# Reshaping a nanobody against tRNA (guanine-N(7)-)-methyltransferase

The target is tRNA (guanine-N(7)-)-methyltransferase, an enzyme that methylates guanine in transfer RNA.

Target sequence: MSSHPPIRSYVLRQGYFSNAQRHAYESLLPRYGIPLTEEPVDLDSIFGRTAPGILEIGSGMGETTAEIARQHPEKDFIAIEVHAPGIGSLLGQIEKHRLTNLRIIPHDAKLVLQQMFTSESLDGIHIFFPDPWPKARHHKRRLIQPDFVSLLCDRLKPGGYLHIATDWEDYATHILHVLRSEERFVNTAVDYAARPAYRPLTKFEQRGMKLGHTIRDIIFTRTA

Starting nanobody: EVQLVESGGGLVQPGRSLTLSCAASGFTFSRYLMGWYRQAPGKQRELVAAIGNLITNYADSVKGRFTISRDNAKNSIYLQMNSLRPEDTALYYCARKRSSSRSGAKNVWGQGTQVTVSS

Backbone model:
Amino acid sequence: MSSHPPIRSYVLRQGYFSNAQRHAYESLLPRYGIPLTEEPVDLDSIFGRTAPGILEIGSGMGETTAEIARQHPEKDFIAIEVHAPGIGSLLGQIEKHRLTNLRIIPHDAKLVLQQMFTSESLDGIHIFFPDPWPKARHHKRRLIQPDFVSLLCDRLKPGGYLHIATDWEDYATHILHVLRSEERFVNTAVDYAARPAYRPLTKFEQRGMKLGHTIRDIIFTRTA
Amino acid sequence: EVQLVESGGGLVQPGRSLTLSCAASGFTFSRYLMGWYRQAPGKQRELVAAIGNLITNYADSVKGRFTISRDNAKNSIYLQMNSLRPEDTALYYCARKRSSSRSGAKNVWGQGTQVTVSS
């Protein structure tokens, strides 16, 4: 009974891995990853300092995540991602740019928020371009739902913020509705916020804008 | 008692700059979203800029010209207004944004400071 080459079989079950992404995943995750536990993380211990703590949910390929962390060395960032090629890509960028203020939790966001973060522990949460699931029969798959929003709000300090960006107008309307139903949240704008300086435009976003897509930034704060 | 006291308004020529200040008291300042609003004669009060601890937002009409800032140690917010135009003429209000989205929760307002941009 021969062992199957575990890297090739494992990569195919988790989606396509480039050789570079697979090597980054395997060699760098022990260094920059935080394992799932049932104990709250201590951000000060992880980063060796006290600084504003920002959580990103769904970092994807990590281009925006890494750029924000690079541009804001005064803040500490944790990215949550389950897509193995995306994790590999982000790990490669952390190593390439020698980022000391960014770590990855390679697990389900709801579970991580439930088990690894205490009430009122985060200064900010970013969710950029969550899957819009445009067909009505798929709307239950959307990440932004009342129970999840209640959990996000609970994990934010009073005065902390939630920032969601989407290029899908119908989802933007849904997101506003859900966030407005959370009594502890207050919108920073009437509806949509101006893009903050910390959120850079990517080539993907610029292409969408040339095609007439409007990118909506939605920023709420948790109040007292 | 929550109090918000604006200062720094005045008469200025178009293209010039002005800085507004708002001193706050009577609440835990760092827990609240703060803002500047303005009301021109015959118009509704409109958001100019909002500021939390780590985030800001600007009305499109002032983006790139105005900068909001916050000093939690002094319980104060500021509005730096550059490249002023006659349409910026208004009574400017400091606000502590409401503490809840519940019906009945209200912003808390200062008395306002007048900014007049005229040659």

The site spans target strand residues, including G159, Y161, V186, I219 and T221, and loop residues, including P158, E183, T188 and A194. Numbering runs sequentially along each chain, without an antibody scheme. All structures and binding effects here are computed, not measured.

Each trial makes replacements in the baseline, the best binder so far.

## Trial 1

Binder I55 rests against target Y161, T188, I219 and T221, and binder R98 against target V186. Does I55A+R98K make the association less stable?

Prediction: Yes, far less stable. No reliable binding arrangement emerges. Alanine probably leaves a hydrophobic patch underfilled, though R98K may contribute.

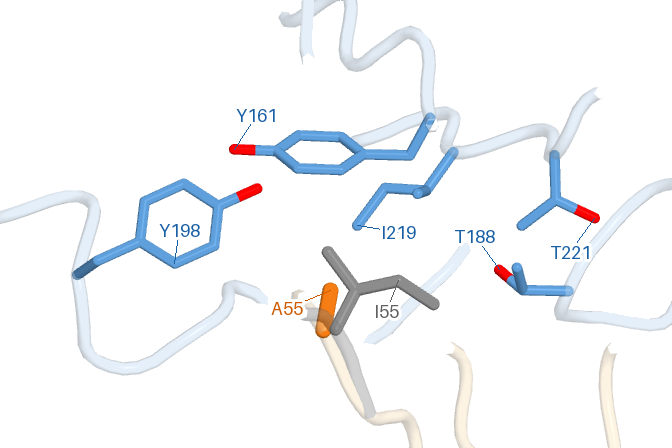
I55A overlaid on the baseline near target Y161 and I219, with the old side chain gray, the new orange and target residues blue. Dashes in these pictures mark polar contacts in a single prediction; the text goes by what most predictions agree on, which may be fewer bonds.

## Trial 2

Binder R31 contacts target P158, and binder K97 contacts target V186. Is R31K+K97R predicted to be the better binder?

Prediction: No, worse. K31 keeps its contact and R97 hydrogen-bonds to the target N187 backbone, but binder I55 leaves target T188. Even charge-preserving replacements may shift neighbouring packing.

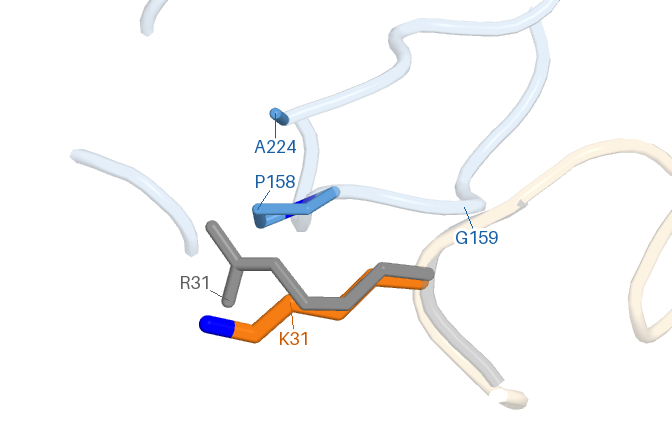
R31K beside target P158, G159 and A224.

## Trial 3

Binder S30, in CDR1, only grazes target P158 and G159. Does S30T leave binding unchanged?

Prediction: No, modelled binding goes up, and S30T joins the baseline. Threonine grazes the same residues, so the contacts do not explain the gain.

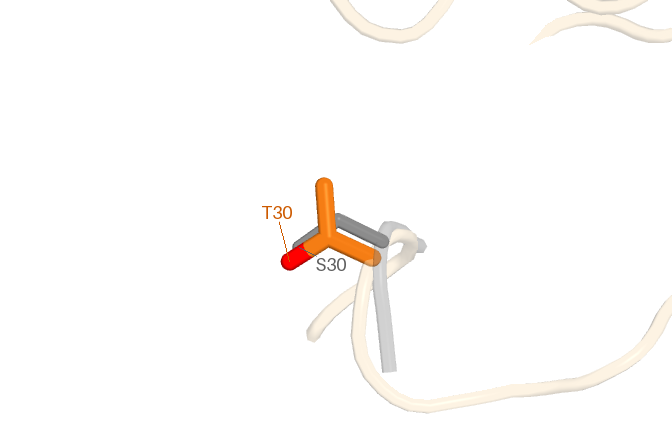
S30T, with no target residue near enough to draw.

## Trial 4

Binder N57 hydrogen-bonds to the backbone of target T188 and A194. Binder S99 bonds to target T223, and binder S101 to the target backbone at R180, E182 and E183. Would N57I+S99T+S101D lose grip?

Prediction: Yes, its grip is expected to loosen greatly. I57 and T99 merely brush the target, and D101 makes no lasting contact. Lost hydrogen bonds are the likely cause, though no single replacement can be blamed.

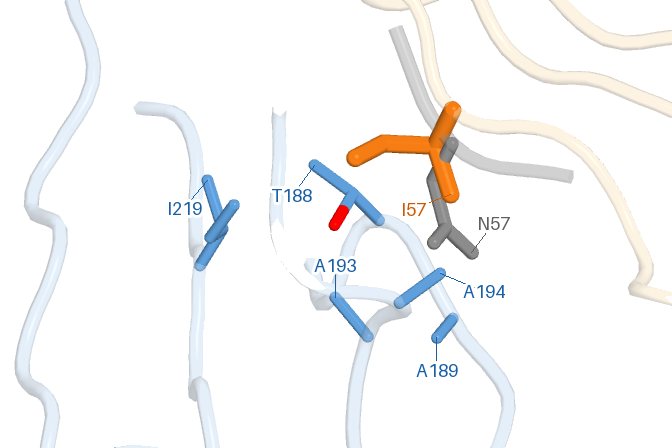
N57I near target T188, A193 and A194.

## Trial 5

Binder L33 meets target T188 and T221, binder I55 covers the patch around target Y161, and binder N57 holds the target backbone. Does L33F+I55L+N57T tighten or loosen the complex?

Prediction: It loosens the modelled complex sharply, leaving no dependable placement. Altered hydrophobic shapes may fit poorly, or threonine may fall short of asparagine's bonding partners.

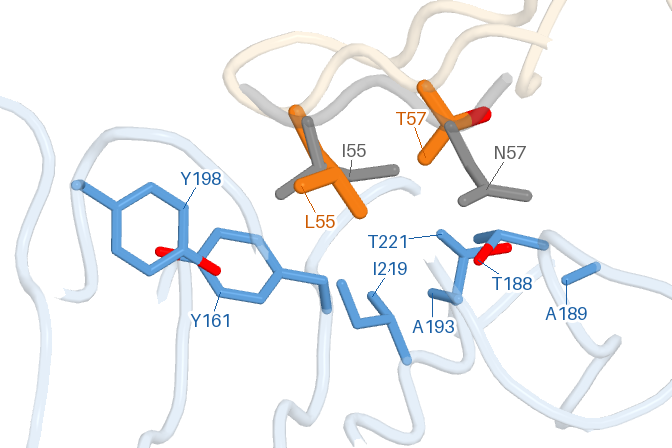
I55L+N57T near target Y161, T188 and I219.

## Trial 6

Besides its hydrogen bonds, binder N57 lies against target T188 and A193. So if I introduce N57M, does binding go down?

Prediction: Yes, computed binding drops steeply, and the binder's position becomes uncertain. Methionine cannot donate hydrogen bonds as asparagine's amide does, suggesting that this amide anchors CDR2.

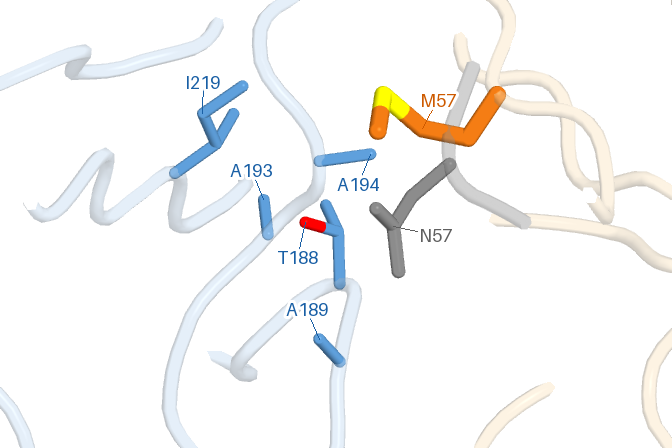
N57M beside target T188, A193 and A194.

## Trial 7

Binder L33 sits against target T188 and T221, while binder S101 bonds to the backbone around target E182. Does L33H+S101T make the association less stable?

Prediction: Yes, much less stable, with no convincing docked arrangement. Polar histidine may suit leucine's spot poorly, or threonine's methyl may disturb CDR3.

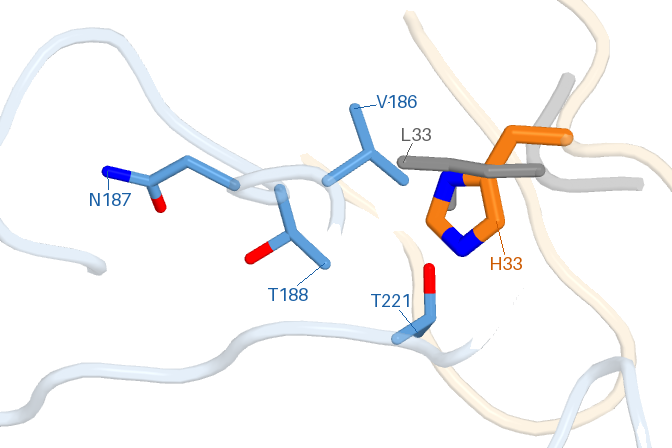
L33H near target V186, T188 and T221.

## Trial 8

Binder N53, in CDR2, lightly touches target G159. Is N53Y predicted to be the better binder?

Prediction: No, far worse. The variant cannot be placed reliably. A faint contact need not mean spare room, and the ring may crowd the interface.

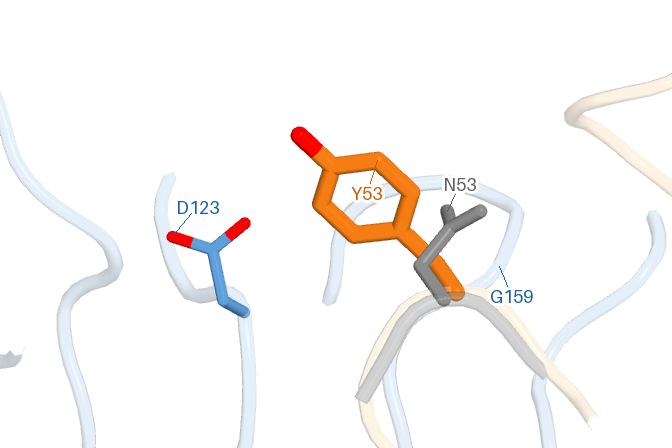
N53Y beside target D123 and G159.

## Trial 9

Binder G52 has no steady target contact, while binder R102 forms a salt bridge with target E183. Does G52A+R102K leave binding unchanged?

Prediction: No, computed binding rises, and both replacements enter the baseline. A52 skims target G159 and T221, and K102 only brushes target E183. The salt bridge appears dispensable. Alanine may fill a small gap or stiffen CDR2, but neither replacement is tested alone.

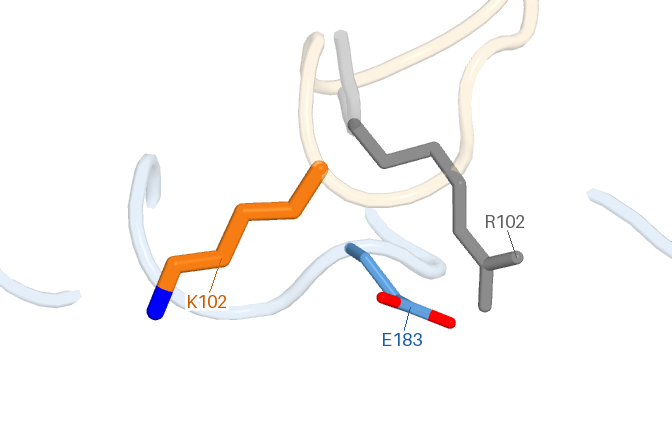
R102K beside target E183.

## Trial 10

Binder L33 now rests on target T188. If the L33Y variant were made, would it lose grip?

Prediction: Yes, its modelled grip would loosen greatly. Y33 keeps that contact, and binder R31 and K102 gain salt bridges to target E120 and E183. However, binder N57 loses target A193 and A194, and binder L47 loses target A189. The larger ring probably pries the binder off this loop.

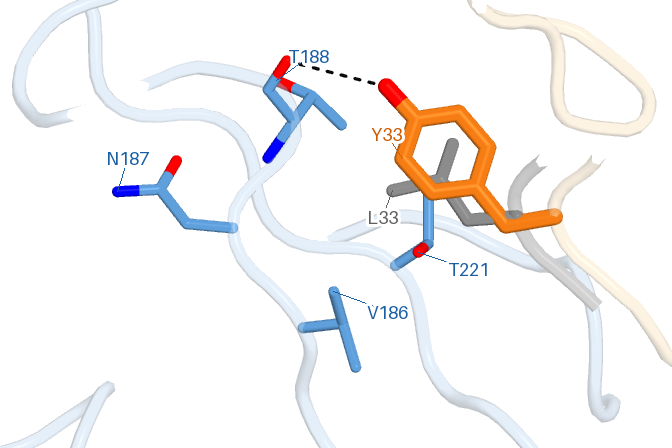
L33Y near target V186, T188 and T221.

## Trial 11

Binder N57 bonds to target T188 and A194, while binder S100 grazes target E183. Does N57W+S100Y tighten or loosen the complex?

Prediction: It loosens the computed complex severely, and no credible arrangement remains. Losing the amide again is a plausible cause, though either bulky ring could also clash.

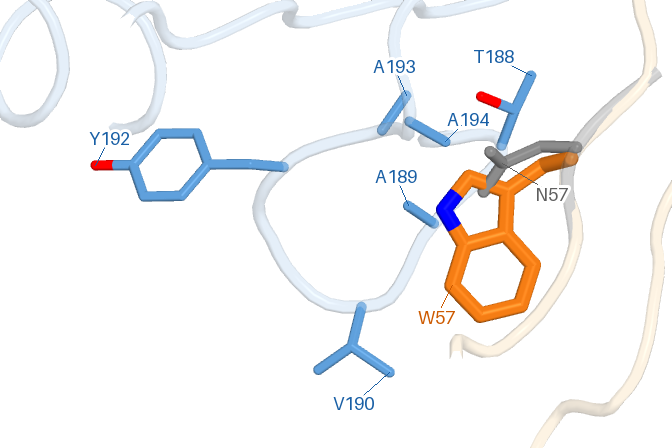
N57W overlaid on the baseline near target T188, A193 and A194.

## Trial 12

Binder A52 just reaches target G159 and T221. So if I introduce A52M, does binding go down?

Prediction: Yes, modelled binding falls sharply. M52 presses against both residues and binder S101 gains a hydrogen bond to the target F185 backbone, but binder K97 loses target V186. Methionine may be too large to fit without shifting the binder.

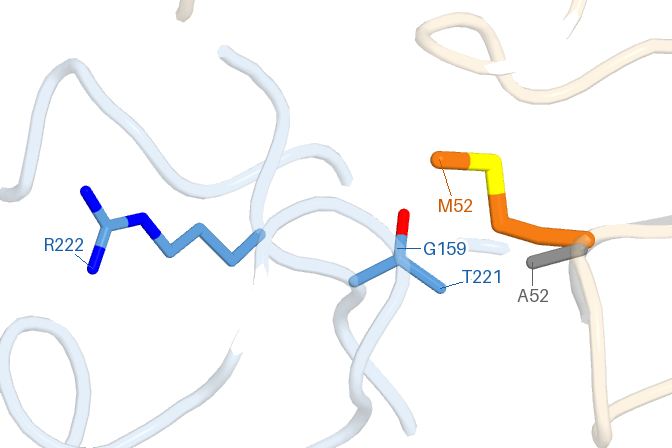
A52M beside target G159, T221 and R222.

## Trial 13

Binder L33 contacts target T188. Binder S99 and K102 skim target E183, the serine also reaching target T223. Does L33D+S99T+K102L make the association less stable?

Prediction: Yes, far less stable, without a trustworthy placement. Burying a charge where leucine sat is probably costly, although the CDR3 replacements may matter too.

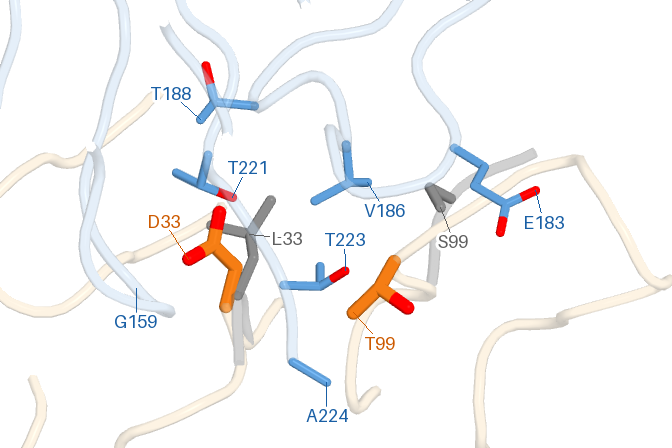
L33D+S99T overlaid on the baseline near target E183, T188 and T223.

## Trial 14

Binder L54 lies against target P52 and Y161, and binder I55 against target Y161, Y198 and I219. Binder R98 grazes target V186 and T223. Is L54Y+I55F+R98M predicted to be the better binder?

Prediction: No, much worse. Y54 hydrogen-bonds to target D123 but leaves target P52, F55 adds target P196, and M98 brushes target V186. Binder K63 loses target A194, hinting that the rings displace the binder, though their effect is not isolated.

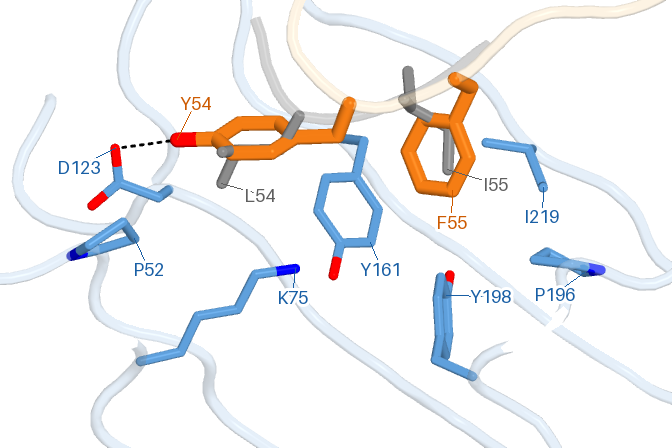
L54Y+I55F near target D123, Y161, P196 and Y198.

## Trial 15

Binder T30 grazes target P158 and G159, binder K97 rests on target V186, and binder S100 skims target E183. Does T30S+K97I+S100T leave binding unchanged?

Prediction: No, modelled binding goes up, and all three are kept. S30 touches the same residues as before, and I97 only brushes target V186. T100 nestles against target A189 and hydrogen-bonds to its backbone. Binder Y32 gains target A224, and binder R98 bonds to the target E183 backbone. CDR3 seems to settle more favorably, but no single replacement can take the credit.

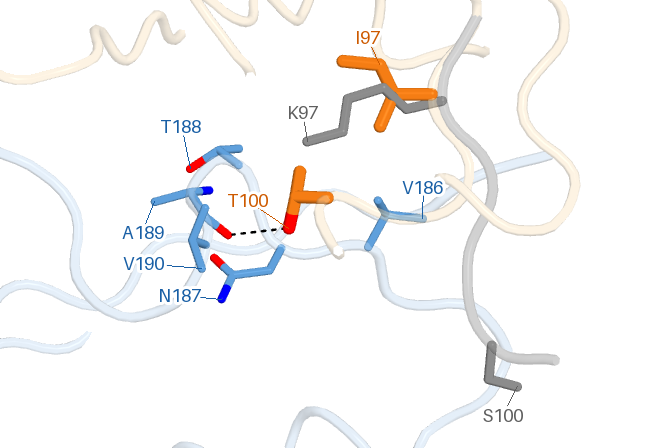
K97I+S100T near target V186 and A189, with the earlier binder overlaid on the new complex.

## What does this target want from a binder?

The best design carries G52A+K97I+S100T+R102K, with position 30 back to serine. It is predicted to bind far better than the starting nanobody, through a confidently modelled interface.

Final nanobody: EVQLVESGGGLVQPGRSLTLSCAASGFTFSRYLMGWYRQAPGKQRELVAAIANLITNYADSVKGRFTISRDNAKNSIYLQMNSLRPEDTALYYCARIRSTSKSGAKNVWGQGTQVTVSS

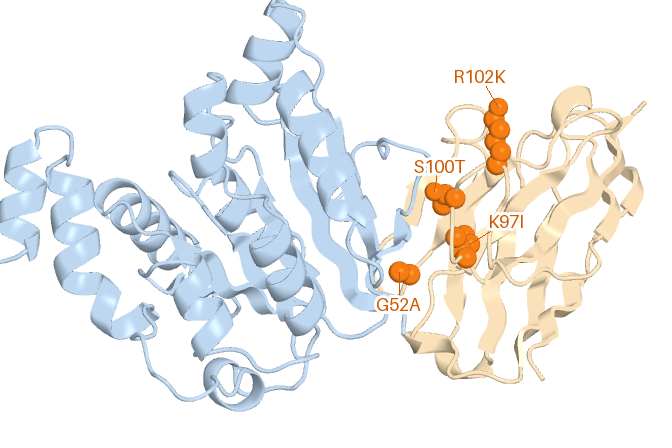
The final complex, with the target pale blue, the binder pale orange and side chains that differ from the start as orange spheres.

The predictions favor an interface built around CDR2. Binder L54 and I55 supply aliphatic side chains for the hydrophobic patch around target Y161, although neither is varied alone. Binder N57 supplies an amide for the target backbone at T188 and A194, and every variant lacking it fares far worse. Binder position 52 suits a small residue such as alanine against target T221.

On either side, the predictions favor leucine at binder position 33, against target V186 and T188, and a CDR3 that hydrogen-bonds to the target backbone, as binder R98 and T100 do. Binder R31, Y32 and K63 add further contacts.

They disfavor methionine at binder positions 52 and 57 and tyrosine at 33 and 53. Less certainly, they also disfavor polar residues at 33, rings at 54 and 55, and shrinking I55. Extra contacts or salt bridges do not appear to compensate for disturbing this close fit.